Reshaping a minibinder against an insect BTB domain

The surface this binder covered was an exposed β-strand of the target, flanked by loops and a helix. The target was a BTB domain-containing protein from Neoptera, possibly just one domain of the full protein, and the binder was a 79-residue miniprotein. Every structure and outcome described here came from computation, not from measurement.

Target sequence: MLAISKTMDTGDDHFSLKWNNFRSSLTEGFHDFLQEEMMVDVTLAAEGKFLQAHKLVLSVCSPYFKNLFNVNPCKHPIVILKDVSHNELSYVLQFMYKGEVGVKHEELPSFLKLADTLKLKGLAGVKVEVSYIQNFSYFWWNMQNTHINFHLFSE

Starting binder: MSEKEKEFLKEAREAYLENKEVLKERGLEKIEEVYMHQDEDGEGVLFLKFKGDPVFIALNKNIGFKEKKKISIKEFFKD

Computed backbone of the complex, before any changes:
Amino acid sequence: MLAISKTMDTGDDHFSLKWNNFRSSLTEGFHDFLQEEMMVDVTLAAEGKFLQAHKLVLSVCSPYFKNLFNVNPCKHPIVILKDVSHNELSYVLQFMYKGEVGVKHEELPSFLKLADTLKLKGLAGVKVEVSYIQNFSYFWWNMQNTHINFHLFSE
Amino acid sequence: MSEKEKEFLKEAREAYLENKEVLKERGLEKIEEVYMHQDEDGEGVLFLKFKGDPVFIALNKNIGFKEKKKISIKEFFKD
């Protein structure tokens, strides 16, 4: 939806045009290009499996990747990450392109450690206390849009 | 070479070996040069240069390198 407004100024008339859903439209477009592997220019590798991505998106979302690509510029680098599962990399990409990700309970600690290593904007520096309980069916809360909060009750 | 650097090289070698076959499918078989480099944020990175595109091996550990350092191929494969 487009918003149009008129701003009166001394000497000139101006019109302000606003794309109301600009951010979501743009991020949906980036995610579509990821899924279609269009314009991909970096390959991430873990567990002998590849994930394609865009250096621009990785660099914007992660100072780690920004610095990595600036040190040795090339058209299509391959980045191998040691001790990182393919699922964890997939969670990282989902978070970068969509701003949210669902992570399995047992994979959350390692994912958050990876997010800290990559300095992911929105997650790095978040203090999350994660406790495992023997009976996962009691209670679980996620309380904030920008933070991950887990409350697990043990018997 | 320090013990931290030796351990970093060992882990980087393991990461390369775990991915060697997929790299080979891309024509990246023979390593020409190896460099260790600390980025601007203090993270340790290993660069493997092939005749084609470079391959970055990034570990999720800070090893405290301050400068780009060339590693001999022999040292990279040393256990």
């Amino acid at each position: 939806m487009l918003a149009i407004s008129k701003t009166m100024d001394t000497g000139d008339d101006h019109f302000s045009l606003k794309w109301n859903n600009f951010r979501s439209s743009l991020t949906e477009g980036f995610h579509d290009f990821l899924q279609e592997e269009m314009m991909v220019d970096v390959t991430l590798a873990a567990e002998g499996k590849f994930l394609q991505a865009h250096k621009l998106v990785l660099s914007v979302c992660s100072p780690y990747f920004k610095n990595l690509f600036n040190v040795n510029p090339c058209k299509h680098p391959i980045v191998i990450l040691k001790d990182v599962s393919h699922n964890e990399l997939s969670y990282v990409l989902q978070f970068m392109y969509k701003g949210e990700v669902g992570v399995k309970h047992e994979e959350l600690p390692s994912f958050l450690k990876l997010a800290d290593t990559l300095k992911l904007k929105g997650l790095a520096g978040v203090k999350v206390e994660v406790s495992y309980i023997q009976n996962f069916s009691y209670f679980w809360w996620n309380m904030q849009n920008t933070h991950i909060n887990f409350h697990l009750f043990s018997e | 070479m320090s013990e931290k650097e030796k351990e970093f090289l060992k882990e980087a070698r393991e990461a390369y070996l775990e991915n060697k076959e997929v790299l080979k499918e891309r024509g990246l078989e023979k390593i020409e040069e190896v460099y260790m480099h600390q980025d601007e944020d203090g993270e340790g990175v290993l660069f493997l240069k092939f005749k084609g595109d470079p391959v970055f091996i990034a570990l999720n550990k800070n090893i405290g390198f301050k400068e780009k350092k060339k590693i001999s191929i022999k040292e990279f494969f040393k256990d």

In the starting model, the binder's third strand paired with the target strand around I78 and I80. Its first helix lay across target G48, F50 and K82, while its other strands reached toward target Y64, L68 and N72. A script chose the mutations, always in the binder, and each mutant was built on and compared with the current lead, initially the starting design.

The first mutant was A15K + N19Y + V22K, all in the first helix. A15 had touched target K82, N19 had rested on target I80 and hydrogen-bonded to the G48 backbone, and V22 had met target G48 and F50. The mutant was predicted to bind better and became the current lead. Y19 spread across target A45, G48, F50 and I80, with hydrogen bonds to the backbone of A46, E47 and G48. K15 reached target I80, and K22 bonded to the target's G48 backbone. Fuller coverage of this patch probably outweighed the loss of binder E14's salt bridge to target K82, though no single mutation could take the credit.

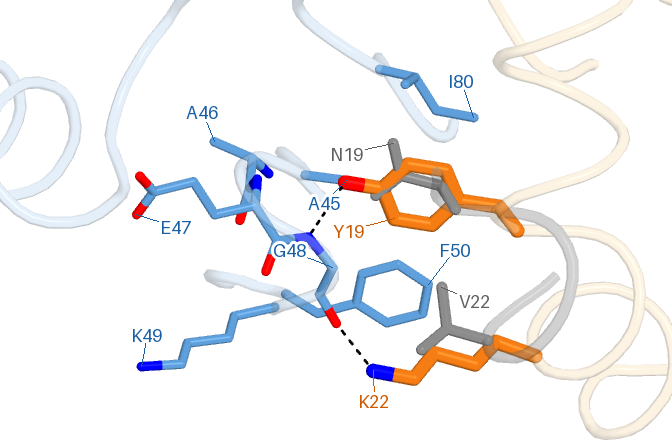
N19Y and V22K beside target A45 to F50 and I80, with old side chains in gray, new ones in orange and target residues in blue. Each close-up shows one of several predicted models, with close polar atoms joined by dashes; the text counts only contacts that most of the models share.

Next came H37V + D53S + I63V. H37 had touched target V71, D53 had leaned on target H76 and bonded to its backbone, and I63 had met target Y64. This combination was inferior by the score. V37 still reached V71 and S53 kept the hydrogen bond, but S53 no longer packed against H76 and V63 had no lasting contact. The shorter side chains may have left the interface looser.

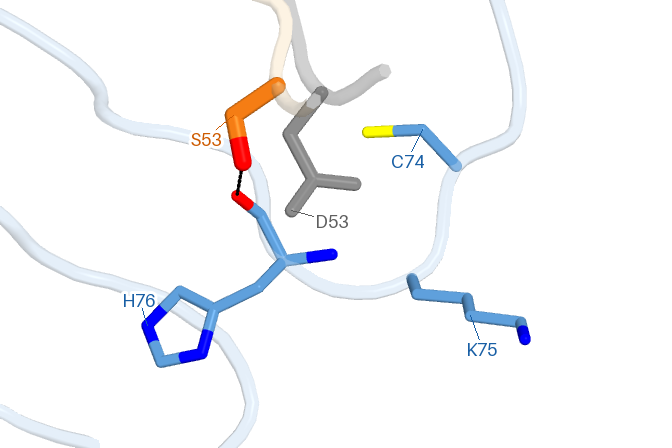
D53S near target C74, K75 and H76.

F47W enlarged a ring on the binder's second strand that had rested against target N72. The model made binding less likely. W47 still met N72, but binder K22 lost its hydrogen bond and D53 its packing, so the extra bulk may have nudged the binder out of place.

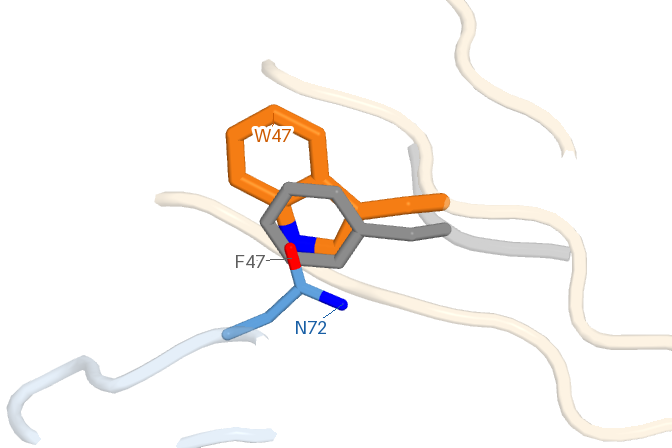
F47W beside target N72.

F47H put a smaller, polar ring in place of the same phenylalanine against target N72. It was expected to hurt. H47 only grazed N72, suggesting that histidine supplied too little nonpolar surface there.

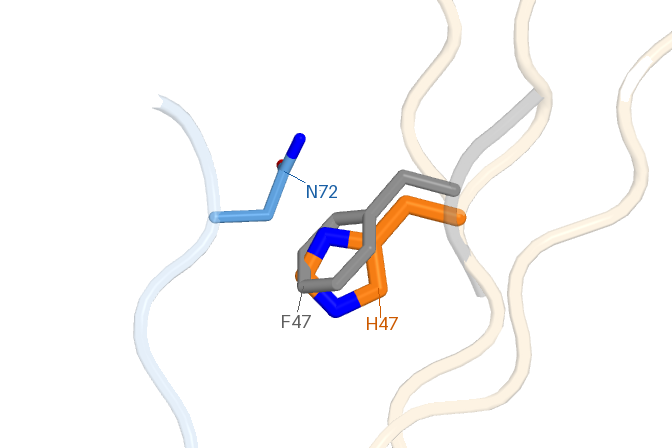
F47H beside target N72.

D53T replaced the aspartate that had packed against target H76 and bonded to its backbone. Predicted binding was worse. T53 lost the hydrogen bond and hardly reached H76, perhaps because a branch so close to the backbone held its hydroxyl at an awkward angle.

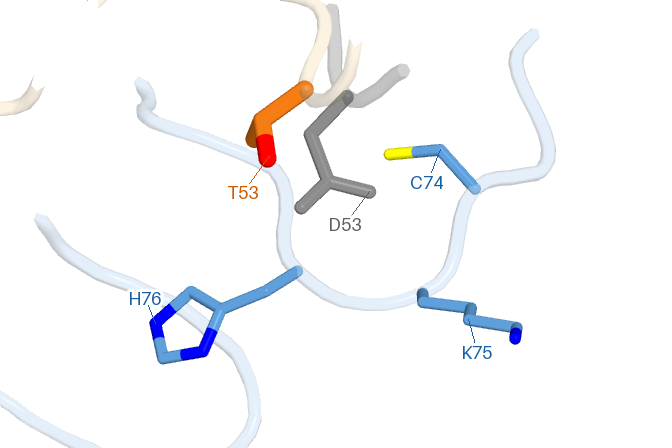
D53T near target C74, K75 and H76.

Y19F removed just the hydroxyl from the tyrosine that had covered the patch around target F50 and bonded to the A46 to G48 backbone. By the score, the mutant was inferior. F19 packed on much the same surface, but those hydrogen bonds disappeared, as did binder D53's contacts with target H76. The hydroxyl probably anchored the ring to the loop, whose exposed backbone offered polar partners.

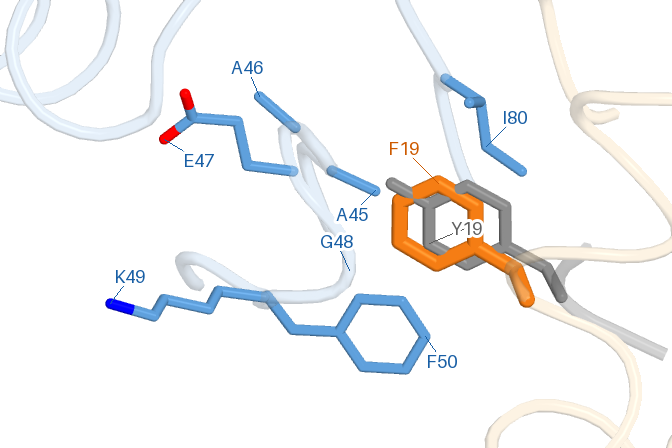
Y19F against target A45 to F50 and I80.

Y19I + H37Y + A58F changed that tyrosine, the histidine on target V71, and an alanine whose backbone had paired with target I80 and K82. The mutant was predicted to bind far worse, and the model could not place it reliably. Isoleucine lacked both ring and hydroxyl, and phenylalanine may have crowded the strand pairing, but the effects could not be separated.

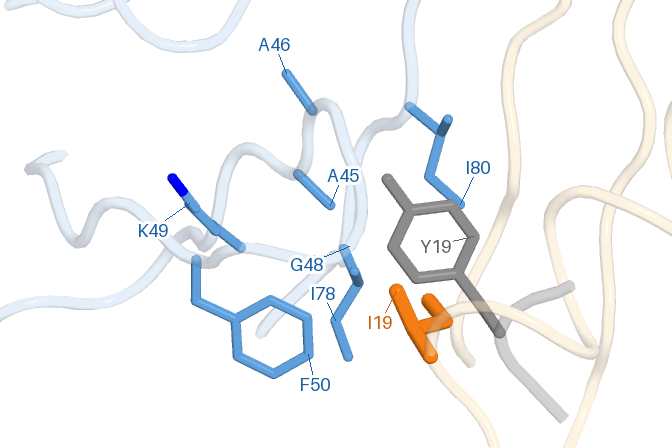
Y19I with target A45, A46, G48 to F50, I78 and I80.

In L23V + D53P + K61A, the old leucine had touched target I78, the aspartate had held target H76, and the lysine had brushed target Y64 and T117. Binding became far less likely, by the model, and no dependable arrangement emerged. Proline might have distorted the start of the pairing strand, although the other mutations could also have contributed.

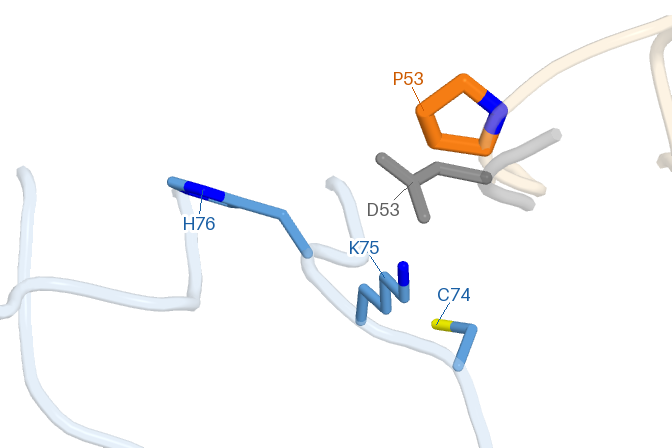
D53P near target C74, K75 and H76.

D53S was then tried alone, again replacing the aspartate on target H76. The score was essentially unchanged, and the current lead stayed. S53 kept the backbone hydrogen bond, while binder I63 and F65 picked up contacts elsewhere. A small, unbranched polar residue seemed sufficient, which pointed to H37V, I63V or the combination as the source of the earlier triple mutant's decline.

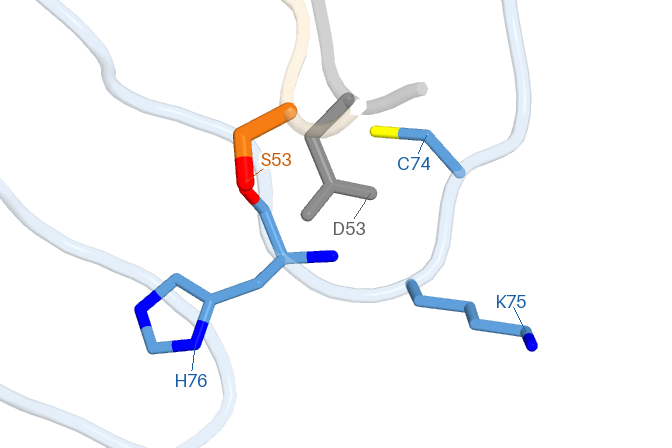
D53S alongside target C74, K75 and H76.

P54I altered a proline that had touched target C74 and paired through its backbone with target I78. The mutation was expected to help, and it was carried forward. I54 kept both interactions and also reached target N72, although binder H37 and D53 lost their contacts in this model. Isoleucine suits β-strands, and it probably filled the space beside the target loop more fully.

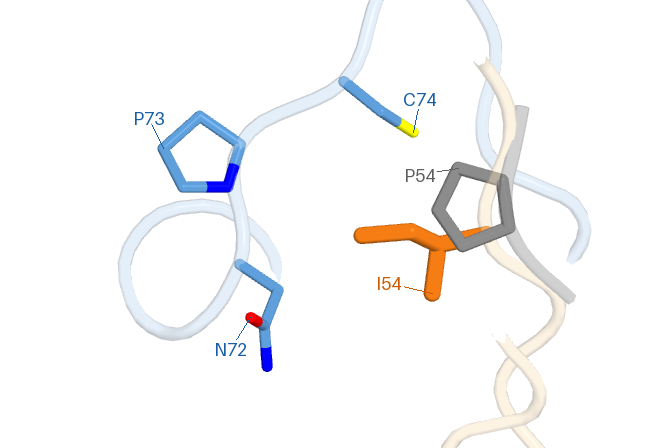
P54I next to target N72, P73 and C74.

F47L swapped the phenylalanine on target N72 for an aliphatic side chain. It proved superior by the score and joined the current lead. L47 touched the same residue, so the contacts did not explain the gain. Taken with tryptophan and histidine, the result suggested that a flexible, medium-sized hydrophobic group fitted better than a ring.

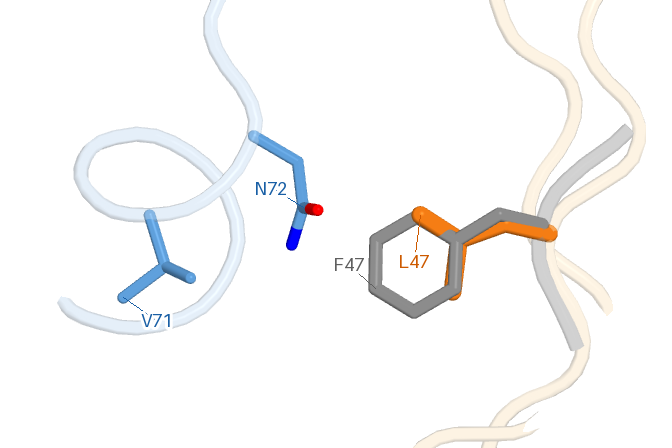
F47L beside target V71 and N72.

F56P changed the middle of the pairing strand, where phenylalanine had packed against target L68, N72, P77 and V79 and made backbone hydrogen bonds with I78 and I80. Predicted binding was far worse, with no trustworthy placement of the binder. Proline has neither a large ring nor a backbone NH, so it probably weakened packing and pairing together.

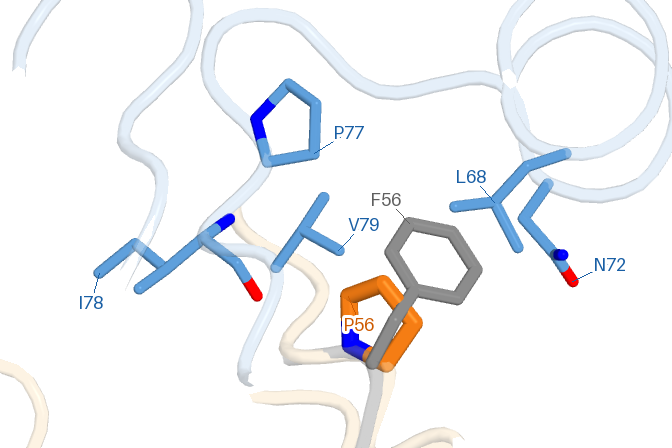
F56P with target L68, N72 and P77 to V79.

E11R reversed the charge of a helix residue that had formed a salt bridge with target K82. The model rated this mutant far less likely to bind. R11 put a positive charge close to that lysine, and binder D41 lost its salt bridge to target K119. Replacing attraction with repulsion was the likely cause.

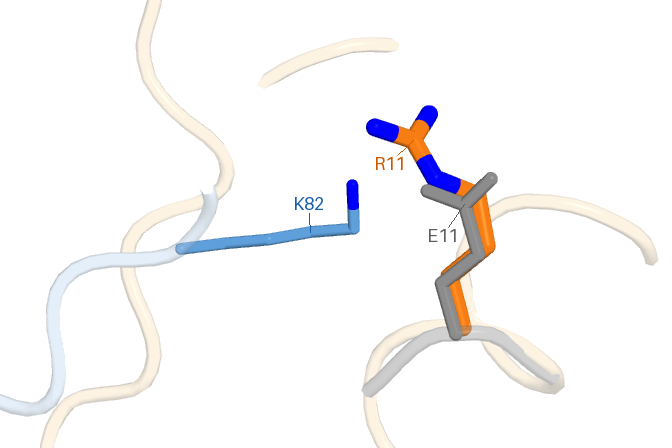
E11R near target K82.

F56W enlarged the ring that had sat among target L68, N72, P77 and V79. The result was far inferior by the score. W56 kept the backbone pairing and most of the packing, losing touch with P77. That modest change hardly explained so large a drop, though the hollow may have been too tight for tryptophan.

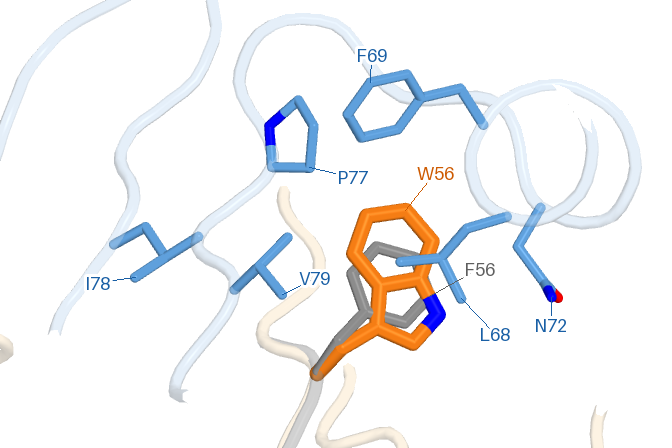
F56W among target L68, F69, N72 and P77 to V79.

K68L replaced a binder loop lysine that had hydrogen-bonded to target N72. This was predicted to bind worse. The leucine scarcely reached N72, and binder D41's salt bridge to target K119 was lost, despite some new packing elsewhere. The asparagine's amide probably needed a polar partner on this side.

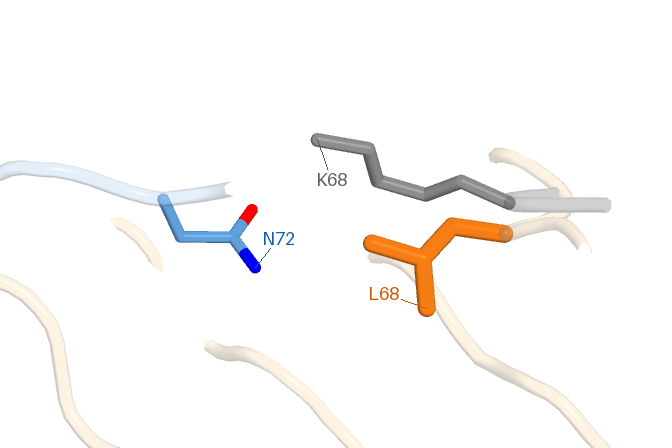
K68L near target N72.

E18P affected a glutamate in the first helix that had only skimmed target E47 and G48. The mutation was expected to hurt. P18 made no lasting contact, and binder K15 came away from target I80. Proline likely disturbed the helix right beside Y19.

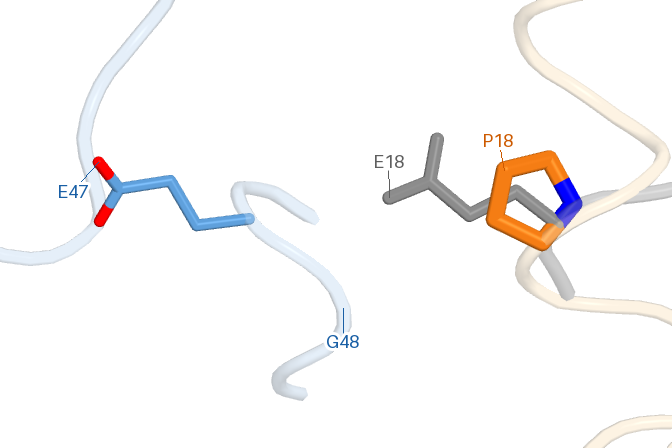
E18P near target E47 and G48.

E43K + D53S combined a glutamate that had no stable target contact in the current lead with the aspartate, which by then touched target C74 and H76 and again bonded to the H76 backbone. The pair was more likely to bind, by the model, and both were kept. K43 reached target T117, and S53 retained the hydrogen bond. D53S had been neutral in an earlier lead, hinting that the lysine's reach mattered, but E43K was never tested alone.

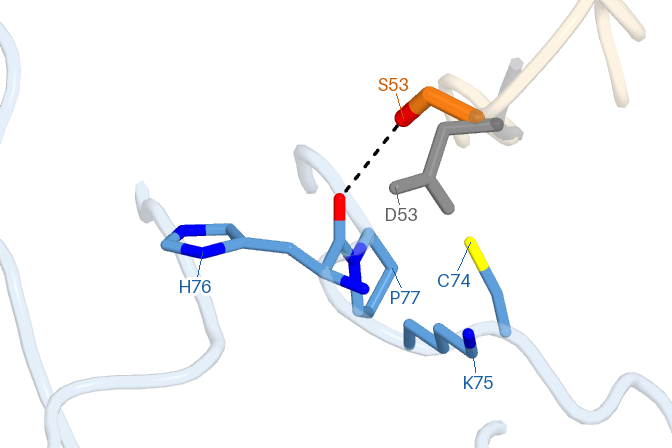
D53S beside target C74 to P77.

F56P was tried on this new lead, where the phenylalanine still lay among target L68, N72, P77 and V79 and paired with I78 and I80. It was predicted to bind worse. The binder stayed docked this time, but P56 kept only the V79 packing and the I80 backbone bond, and binder K68 lost its bond to target N72. The ring and an intact strand backbone again appeared important.

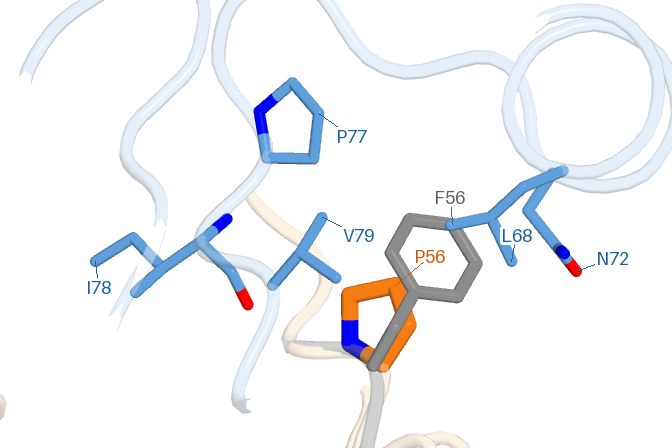
F56P against target L68, N72 and P77 to V79.

The best design overall carried A15K + N19Y + V22K + E43K + F47L + D53S + P54I. It was far superior to the start by the score, and its interface was predicted with confidence.

Final binder: MSEKEKEFLKEAREKYLEYKEKLKERGLEKIEEVYMHQDEDGKGVLLLKFKGSIVFIALNKNIGFKEKKKISIKEFFKD

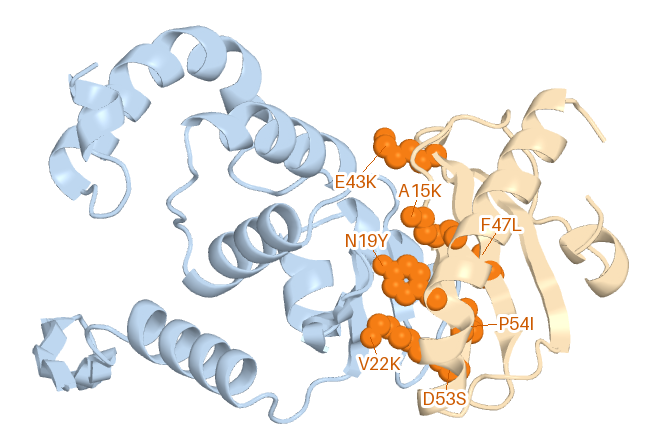
The final complex, with the target in pale blue, the binder in pale orange and side chains that differ from the start as orange spheres.

For this target, the predictions favored a binder strand at positions 54 to 58, paired with the target backbone from I78 to K82. Phenylalanine suited binder position 56, in the hollow formed by target L68, N72, P77 and V79, with isoleucine at 54 and leucine at 47 nearby. In the binder's helix, tyrosine at 19 offered both a ring for target F50 and I80 and a hydroxyl for the adjoining loop. Around the edge, the models preferred serine or aspartate at binder position 53 for target H76, lysine at 68 for target N72, and glutamate over arginine at 11, near target K82. The lysines at binder positions 15, 22 and 43 were supported only in combination. The predictions argued against proline at 18 or 56, tryptophan at 47 or 56, histidine at 47, threonine at 53, and stripping polar groups from 19 or 68.